Student: The target is an MPN domain-containing protein from an unclassified Nitrospirota bacterium. Its site spans a helical face and neighbouring loops and strands, and the binder is a nanobody.

Target sequence: MVAHAGETYPEECCGLLAGAVGRPTHLYRIQNVHETPKVFYEMAPKEQFYAFKNMRHNGLNLLAIYHSHPESPARPSQSDIRLAYDPEPCYLLISLQQLDQPQVRAYRIVDGAVAEEPLDVL

Starting nanobody: QVQLVQSGGGLVQAGGSLRLSCAASVRTLRHYLLGWYRQAPGKQRELVADIILNGLTDYADSGKGRFTISRDNAKNTVYLQMNRLKPEDTAVYYCHAQNIYNPKDSAWGQGTQVTVSS

Backbone model:
């Protein structure tokens, strides 16, 4: 994830993390197709469908949805909270506010309520 | 385990329309990758349309512009609207659901015959 965020800086990266519960094994890097990608992300629809079909083929659970904040902290924005439609996945944020010290935080977002999750729970 | 029950289908003249329905035994459809597939005699089953998440859709070229996948989350039902039907659309149509958070929770519908006469 951090390599992906660095490669797309100063644009937001996004993607999906999959595996067994507590054991991530697959990373799906997905193109950000948002018209203003420096401050928002939108996962490319066909790449999302490929990722879910690949998870089906490999018997994998979706564990997390991730995106990066190139110039802000690893905290969900108001739009991140509004767009978190499904409470089931973990939401991972990568901050590149300090490019040499990337920060990764995990959150649950349930009906607009945000709770930080320990990364080792993934 | 999701269970799927299909309805609709039948015989229609070329140029006509049909709507297929697939009712799911779930609390919410948004956890599922939902799709319509078809299988003509002697051919492999092929994707027609998918829908996932907040209504993201994808269509196979064979039905693009003529077929529309949709869902009604209140009724836990996914639909395929098929317009301007051609004899080439004749096949058994299947709905499919797979839980994106638990891949063992998946199912196919029983299938429904669509026959388009010229």
């Amino acid at each position: 994830m951090v390599a992906h965020a660095g490669e797309t800086y100063p644009e937001e990266c996004c993607g999906l993390l999959a595996g067994a519960v507590g054991r991530p094994t697959h990373l799906y890097r997905i193109q950000n197709v948002h018209e203003t990608p420096k401050v928002f992300y939108e996962m490319a629809p066909k790449e999302q469908f490929y990722a879910f079909k690949n998870m089906r083929h490999n018997g994998l659970n979706l564990l997390a949805i991730y995106h990066s904040h190139p110039e802000s902290p690893a905290r969900p924005s108001q739009s991140d909270i509004r767009l978190a439609y499904d409470p089931e996945p973990c939401y991972l944020l990568i901050s590149l506010q300090q490019l040499d010290q990337p920060q990764v935080r995990a959150y649950r977002i349930v009906d607009g309520a945000v709770a930080e999750e320990p990364l080792d729970v993934l | 385990q999701v269970q799927l029950v299909q309805s609709g289908g039948g015989l229609v003249q070329a140029g006509g329309s049909l709507r297929l329905s697939c009712a799911a035994s779930v609390r919410t459809l948004r956890h599922y990758l939902l799709g319509w597939y078809r299988q003509a005699p002697g051919k492999q089953r092929e994707l027609v349309a998918d829908i996932i998440l907040n209504g993201l859709t994808d269509y196979a070229d064979s039905g693009k512009g003529r077929f529309t996948i949709s869902r009604d989350n209140a009724k836990n039902t996914v639909y395929l609207q098929m317009n301007r039907l051609k004899p080439e659309d004749t096949a058994v149509y299947y709905c499919h659901a797979q839980n994106i958070y638990n891949p063992k929770d998946s199912a196919w519908g029983q299938g429904t015959q669509v026959t388009v006469s010229s």

How should I read the variants?

Tutor: All structures and binding effects here are predicted by computation, not measured experimentally. Each variant is compared with the parent, the best design so far. Residues are numbered sequentially along each chain, not by an antibody scheme.

Student: What does L33I/T57V/D58N/N102Q do to the nanobody?

Tutor: It is expected to reduce affinity. The substitutions span all three CDRs, the binding loops, and remove a negative charge from CDR2. Neither this variant nor the starting design has a reliable placement on the target, so contacts cannot explain the difference.

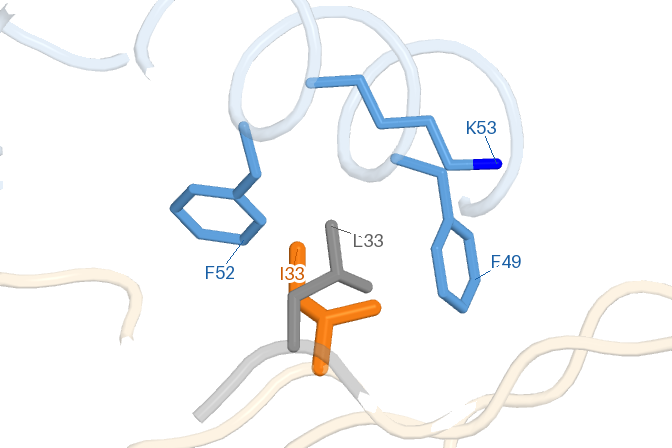
L33I near target F49, F52 and K53, with the old side chain gray, the new one orange and target residues blue. These views use one predicted model apiece and draw its polar contacts as dashes; the description keeps to bonds found in a majority of the models.

Student: And R30S/N54G/Q98E?

Tutor: Reduced affinity is expected. CDR1 loses a positive charge, CDR2 gains a flexible glycine and CDR3 gains an acid, with no clear binding mode emerging.

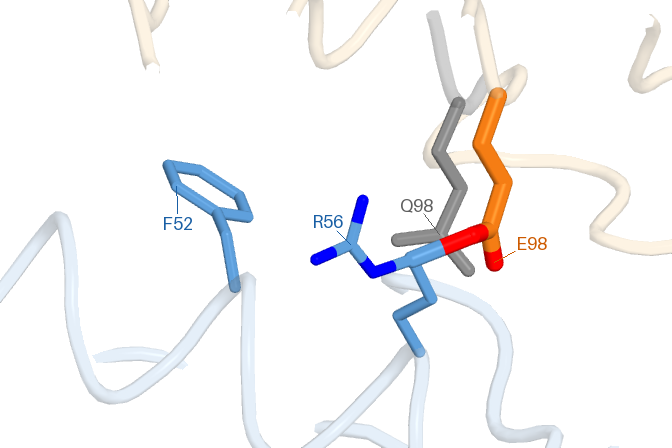
Q98E beside target F52 and R56.

Student: What about H31R/L53N/I100W?

Tutor: That is also expected to reduce affinity. It enlarges side chains in CDR1 and CDR3 and makes a hydrophobic CDR2 position polar, but their partners on the target are uncertain.

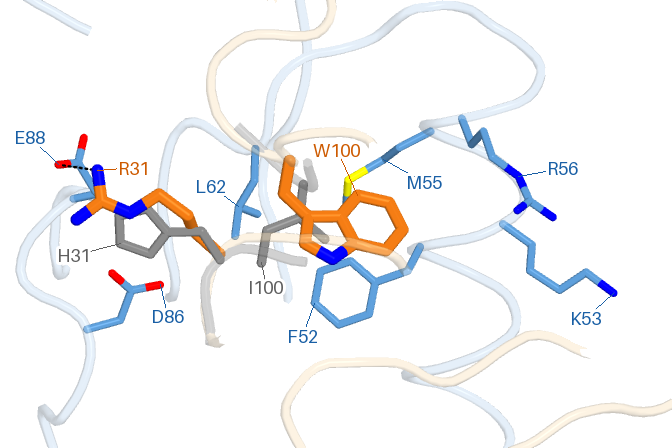
I100W/H31R with target F52, K53, M55, R56, L62, D86 and E88.

Student: How does H31N/I51V/Q98T/Y101V fare?

Tutor: The prediction is reduced affinity. Every substituted side chain shrinks, and CDR3 loses an aromatic ring. The nanobody's position remains unresolved.

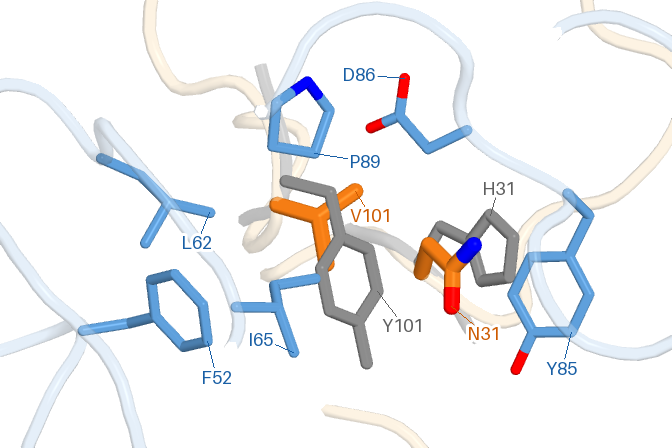
Y101V/H31N near target L62, Y85, D86 and P89, with the parent overlaid on the variant's pose.

Student: What follows from L33F/I100V/Y101K/N102D?

Tutor: Affinity is expected to fall. CDR1 gains an aromatic ring and CDR3 gains adjacent opposite charges, again without dependable contacts to interpret.

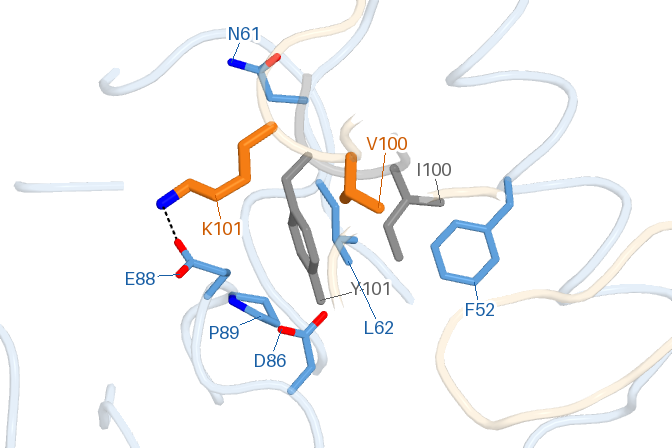
Y101K/I100V among target F52, N61, L62, D86, E88 and P89.

Student: And R30D/L56Y/T57A/Y101F?

Tutor: This set is expected to reduce affinity too. It reverses a CDR1 charge, reshapes CDR2 and removes the hydroxyl from binder Y101. Which change matters is unclear.

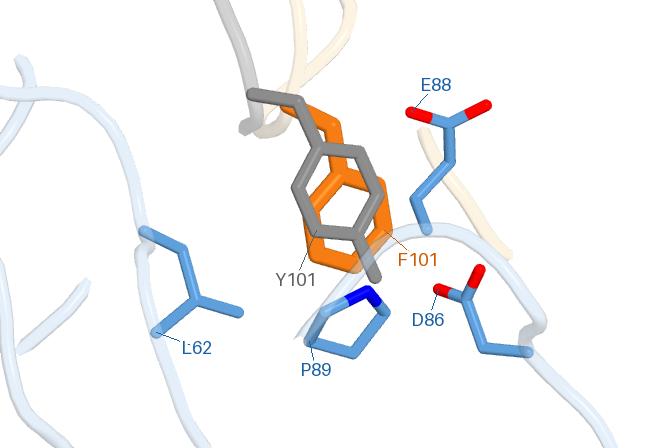
Y101F beside target L62, D86, E88 and P89.

Student: What if Y101F comes as part of I52E/Y101F/P103S?

Tutor: Expected affinity is again reduced. An acid replaces a hydrophobic CDR2 residue, and CDR3 loses a rigid proline. With no trustworthy placement or isolated substitution, Y101F cannot be singled out.

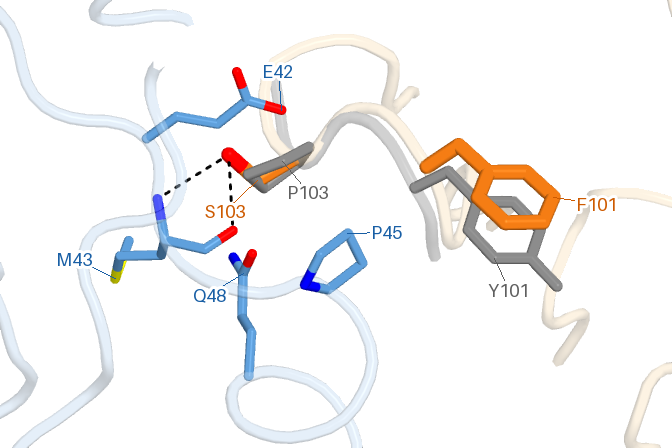
Y101F/P103S near target E42, M43, P45 and Q48, with the parent overlaid on the variant's pose.

Student: How about D50N/L53I/L56F/D58N, all in CDR2?

Tutor: It is expected to reduce affinity. Neutralizing both aspartates and exchanging the leucines leaves the binding mode undefined. The starting design remains the parent.

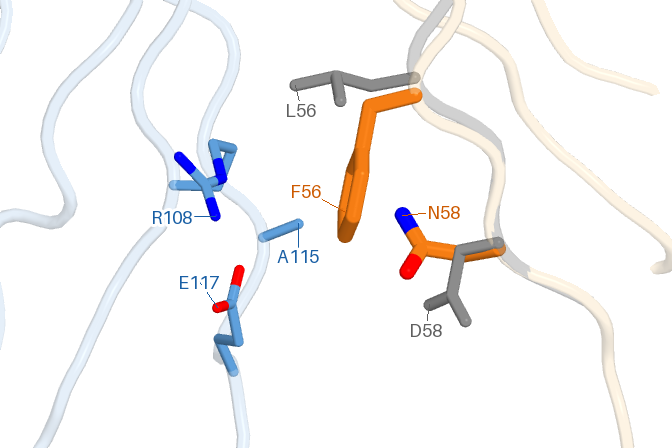
L56F/D58N near target R108, A115 and E117, with the parent overlaid on the variant's pose.

Student: What does L33M/D58I/H96E/P103A do?

Tutor: It is expected to enhance affinity greatly, and it becomes the parent. The nanobody now has a credible placement. Its M33, in CDR1, rests against target F49, F52 and K53, while its I58, in CDR2, covers target P45 and F49. Flexible methionine plausibly suits this aromatic helical face, and isoleucine should be easier to bury there than aspartate.

In CDR3, E96 forms salt bridges with target K53 and R56, supplying a negative charge that histidine lacks. Binder A103 lies against target G59 and L60, and its backbone hydrogen-bonds to target N61. Removing proline may let the loop adopt that arrangement. The substitutions arrive together, so none earns the credit alone.

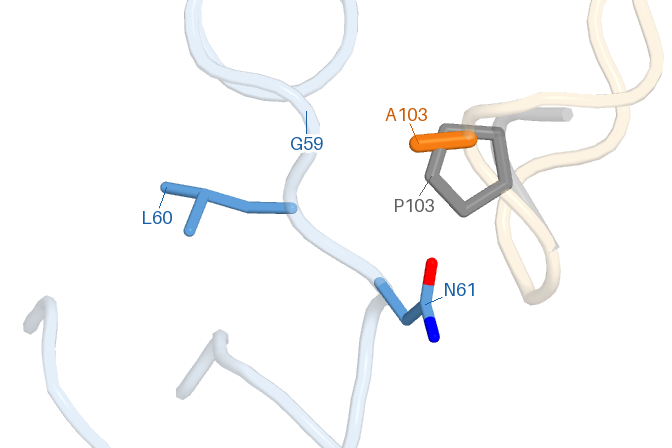
P103A beside target G59, L60 and N61.

Student: On that parent, what about H31N/I52V/N54R?

Tutor: A large enhancement of affinity is expected, and all three substitutions carry forward. In CDR2, N54 only rests against target Y85. R54 keeps that contact, reaches target Y41 and L83, and hydrogen-bonds to both the side chain and backbone of Y41. Arginine's length and hydrogen-bond donors seem well suited to that reach.

Binder V52 retains isoleucine's contacts with target P45, Q48 and F49, while binder N31, like histidine before it, only grazes target E88. Nearby, the backbone of binder L53 gains a hydrogen bond to target Q48, and binder L56 meets target E42. The contacts point toward N54R, although no variant isolates it.

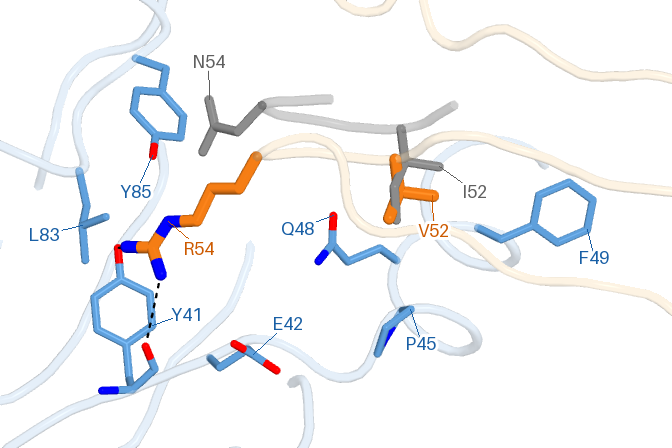
I52V/N54R with target Y41, E42, P45, Q48, F49, L83 and Y85.

Student: What happens with N31D/R54S/E96W/S106W?

Tutor: It is expected to reduce affinity sharply, and the nanobody can no longer be placed reliably. Serine is probably too short to reproduce R54's bonds to target Y41, and tryptophan cannot replace E96's salt bridges. S106W also removes a hydroxyl that bonds to target R56, while N31D puts an acid near target E88. Any of these could contribute.

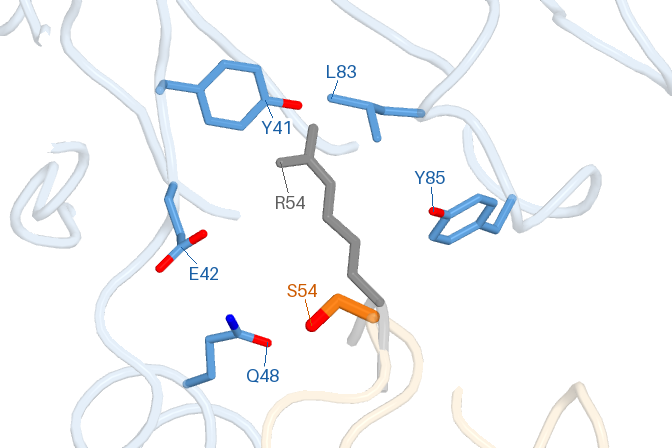
R54S near target Y41, L83 and Y85, with the variant overlaid on the parent's pose.

Student: And R30D/M33E/A103R?

Tutor: Expected affinity is greatly reduced. Of methionine's partners, binder E33 keeps only target F52, suggesting that a carboxylate suits the aromatic patch poorly. Binder D30 loses arginine's contact with target P87 and merely brushes Y85 and D86.

Binder R103 does reach target M55 and R56 and bonds to the backbone of target L60. However, binder E96 loses its salt bridge to target K53, and binder R54 and Q98 lose their bonds to the target backbone at Y41 and F52. The new contacts apparently fail to compensate.

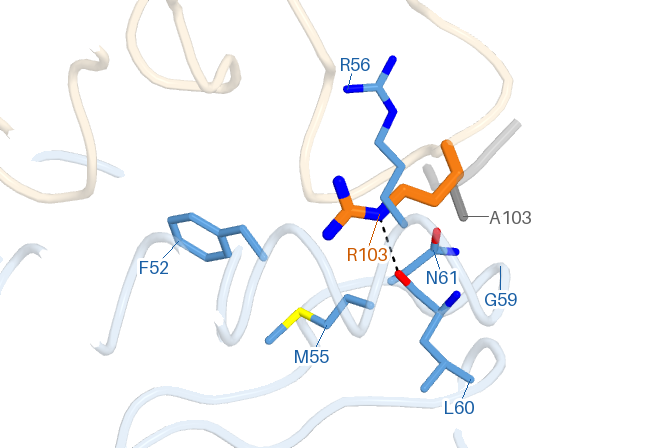
A103R among target F52, M55, R56, G59, L60 and N61.

Student: How does R54K/I58F/I100P/N102L compare?

Tutor: It is expected to reduce affinity substantially. Binder K54 stays positive but contacts only target Y85, losing Y41 and L83. That suggests arginine's shape and hydrogen bonding matter beyond its charge. Binder F58 and P100 keep their predecessors' partners, and binder position 102 stays peripheral. Elsewhere, binder M33 loses target F49 and K53, and binder A103 loses target L60, so the cost may extend beyond R54K.

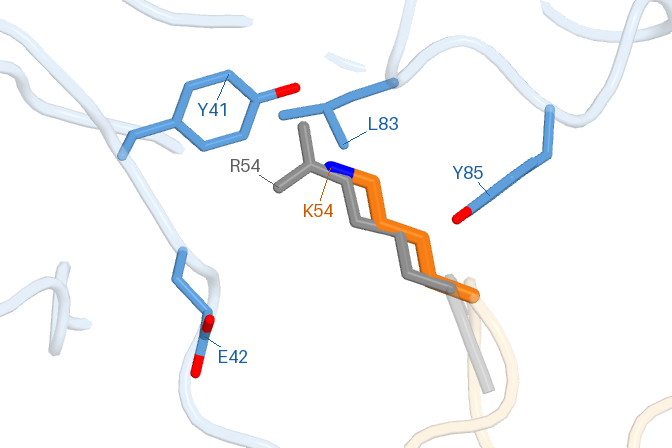
R54K beside target Y41, E42, L83 and Y85.

Student: What about L56F/Y101T/A103F?

Tutor: Reduced affinity is expected. Binder Y101 lies against target L62, E88 and P89 and hydrogen-bonds to D86. Threonine keeps only E88 of these, though it hydrogen-bonds there and, through its backbone, to target N61. Neither phenylalanine finds new partners: binder F56 still meets target E42 and P45, and binder F103 still meets target G59 and L60. Losing tyrosine's broad ring may outweigh the gains, which include a salt bridge from binder R30 to target D111.

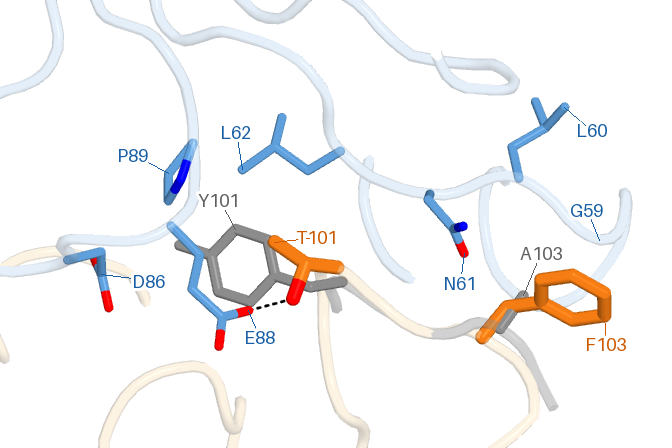
Y101T/A103F with target G59, L60, N61, L62, D86, E88 and P89.

Student: And R30H/V52T/I58K?

Tutor: A steep reduction in affinity is predicted, and the binding mode becomes uncertain. In the parent, V52 and I58 both cover target P45 and F49. Introducing a hydroxyl and a charge there probably disfavors burial, and lysine could also be repelled by target K46. R30H meanwhile alters the residue resting on target P87.

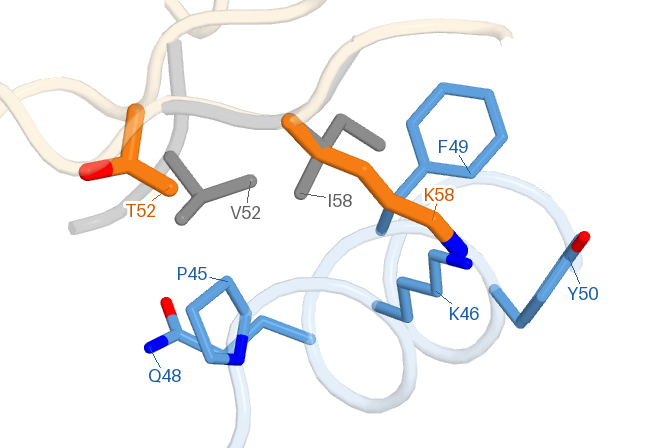
V52T/I58K near target P45, K46, Q48, F49 and Y50, with the variant overlaid on the parent's pose.

Student: What does R30D/M33E/Y101G/S106R do?

Tutor: It is expected to reduce affinity greatly. No dependable placement remains, so explanations rest on the parent's contacts. M33E again brings charge to the aromatic patch, Y101G removes the ring lying against target L62 and P89, and S106R places a positive charge by target R56. R30D also puts an acid near the target's acidic D86 and E88.

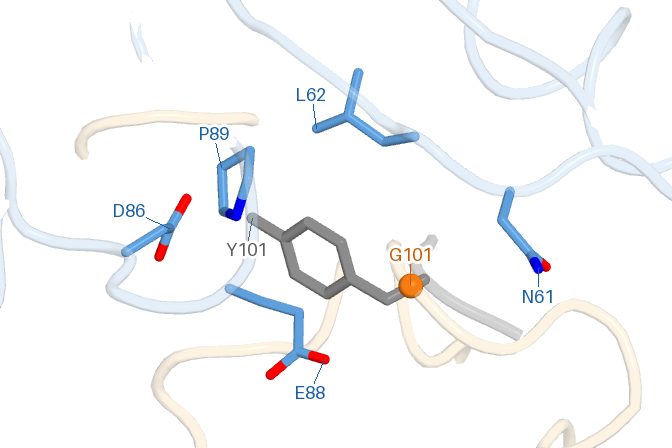
Y101G beside target N61, L62, D86, E88 and P89.

Student: Which design comes out best overall?

Tutor: The one combining L33M/D58I/H96E/P103A with H31N/I52V/N54R. Together these are expected to enhance affinity greatly over the start, although confidence in the modelled interface is only moderate.

Final nanobody: QVQLVQSGGGLVQAGGSLRLSCAASVRTLRNYMLGWYRQAPGKQRELVADIVLRGLTIYADSGKGRFTISRDNAKNTVYLQMNRLKPEDTAVYYCEAQNIYNAKDSAWGQGTQVTVSS

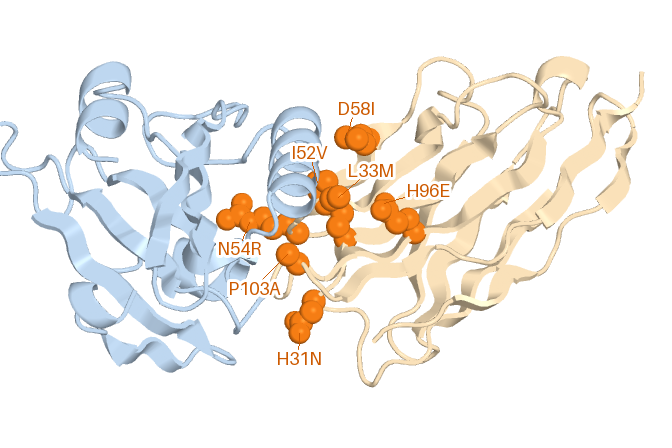
The final complex, with the target pale blue, the binder pale orange and side chains differing from the start as orange spheres.

Student: So what does this target want from a binder?

Tutor: The predictions favor hydrophobic cover for target P45, F49 and F52, supplied by binder M33, V52, L53, I58 and I100, with framework L47. Beside that patch, target K53 and R56 are met by an acid, binder E96, and by hydrogen bonds from binder Y37, Q98 and S106.

Around the helix, they favor arginine at binder position 54 to reach target Y41, L83 and Y85, and tyrosine at 101 to span target L62, D86, E88 and P89. A small alanine suffices at binder position 103, whose backbone bonds to target N61 while that of binder I100 pairs with target L62.

They disfavor variants with charged or polar side chains at binder positions 33, 52 and 58, shorter ones at 54 or 101, or bulky ones at 96, 103 and 106. Because every variant combines substitutions, each of these preferences remains an inference.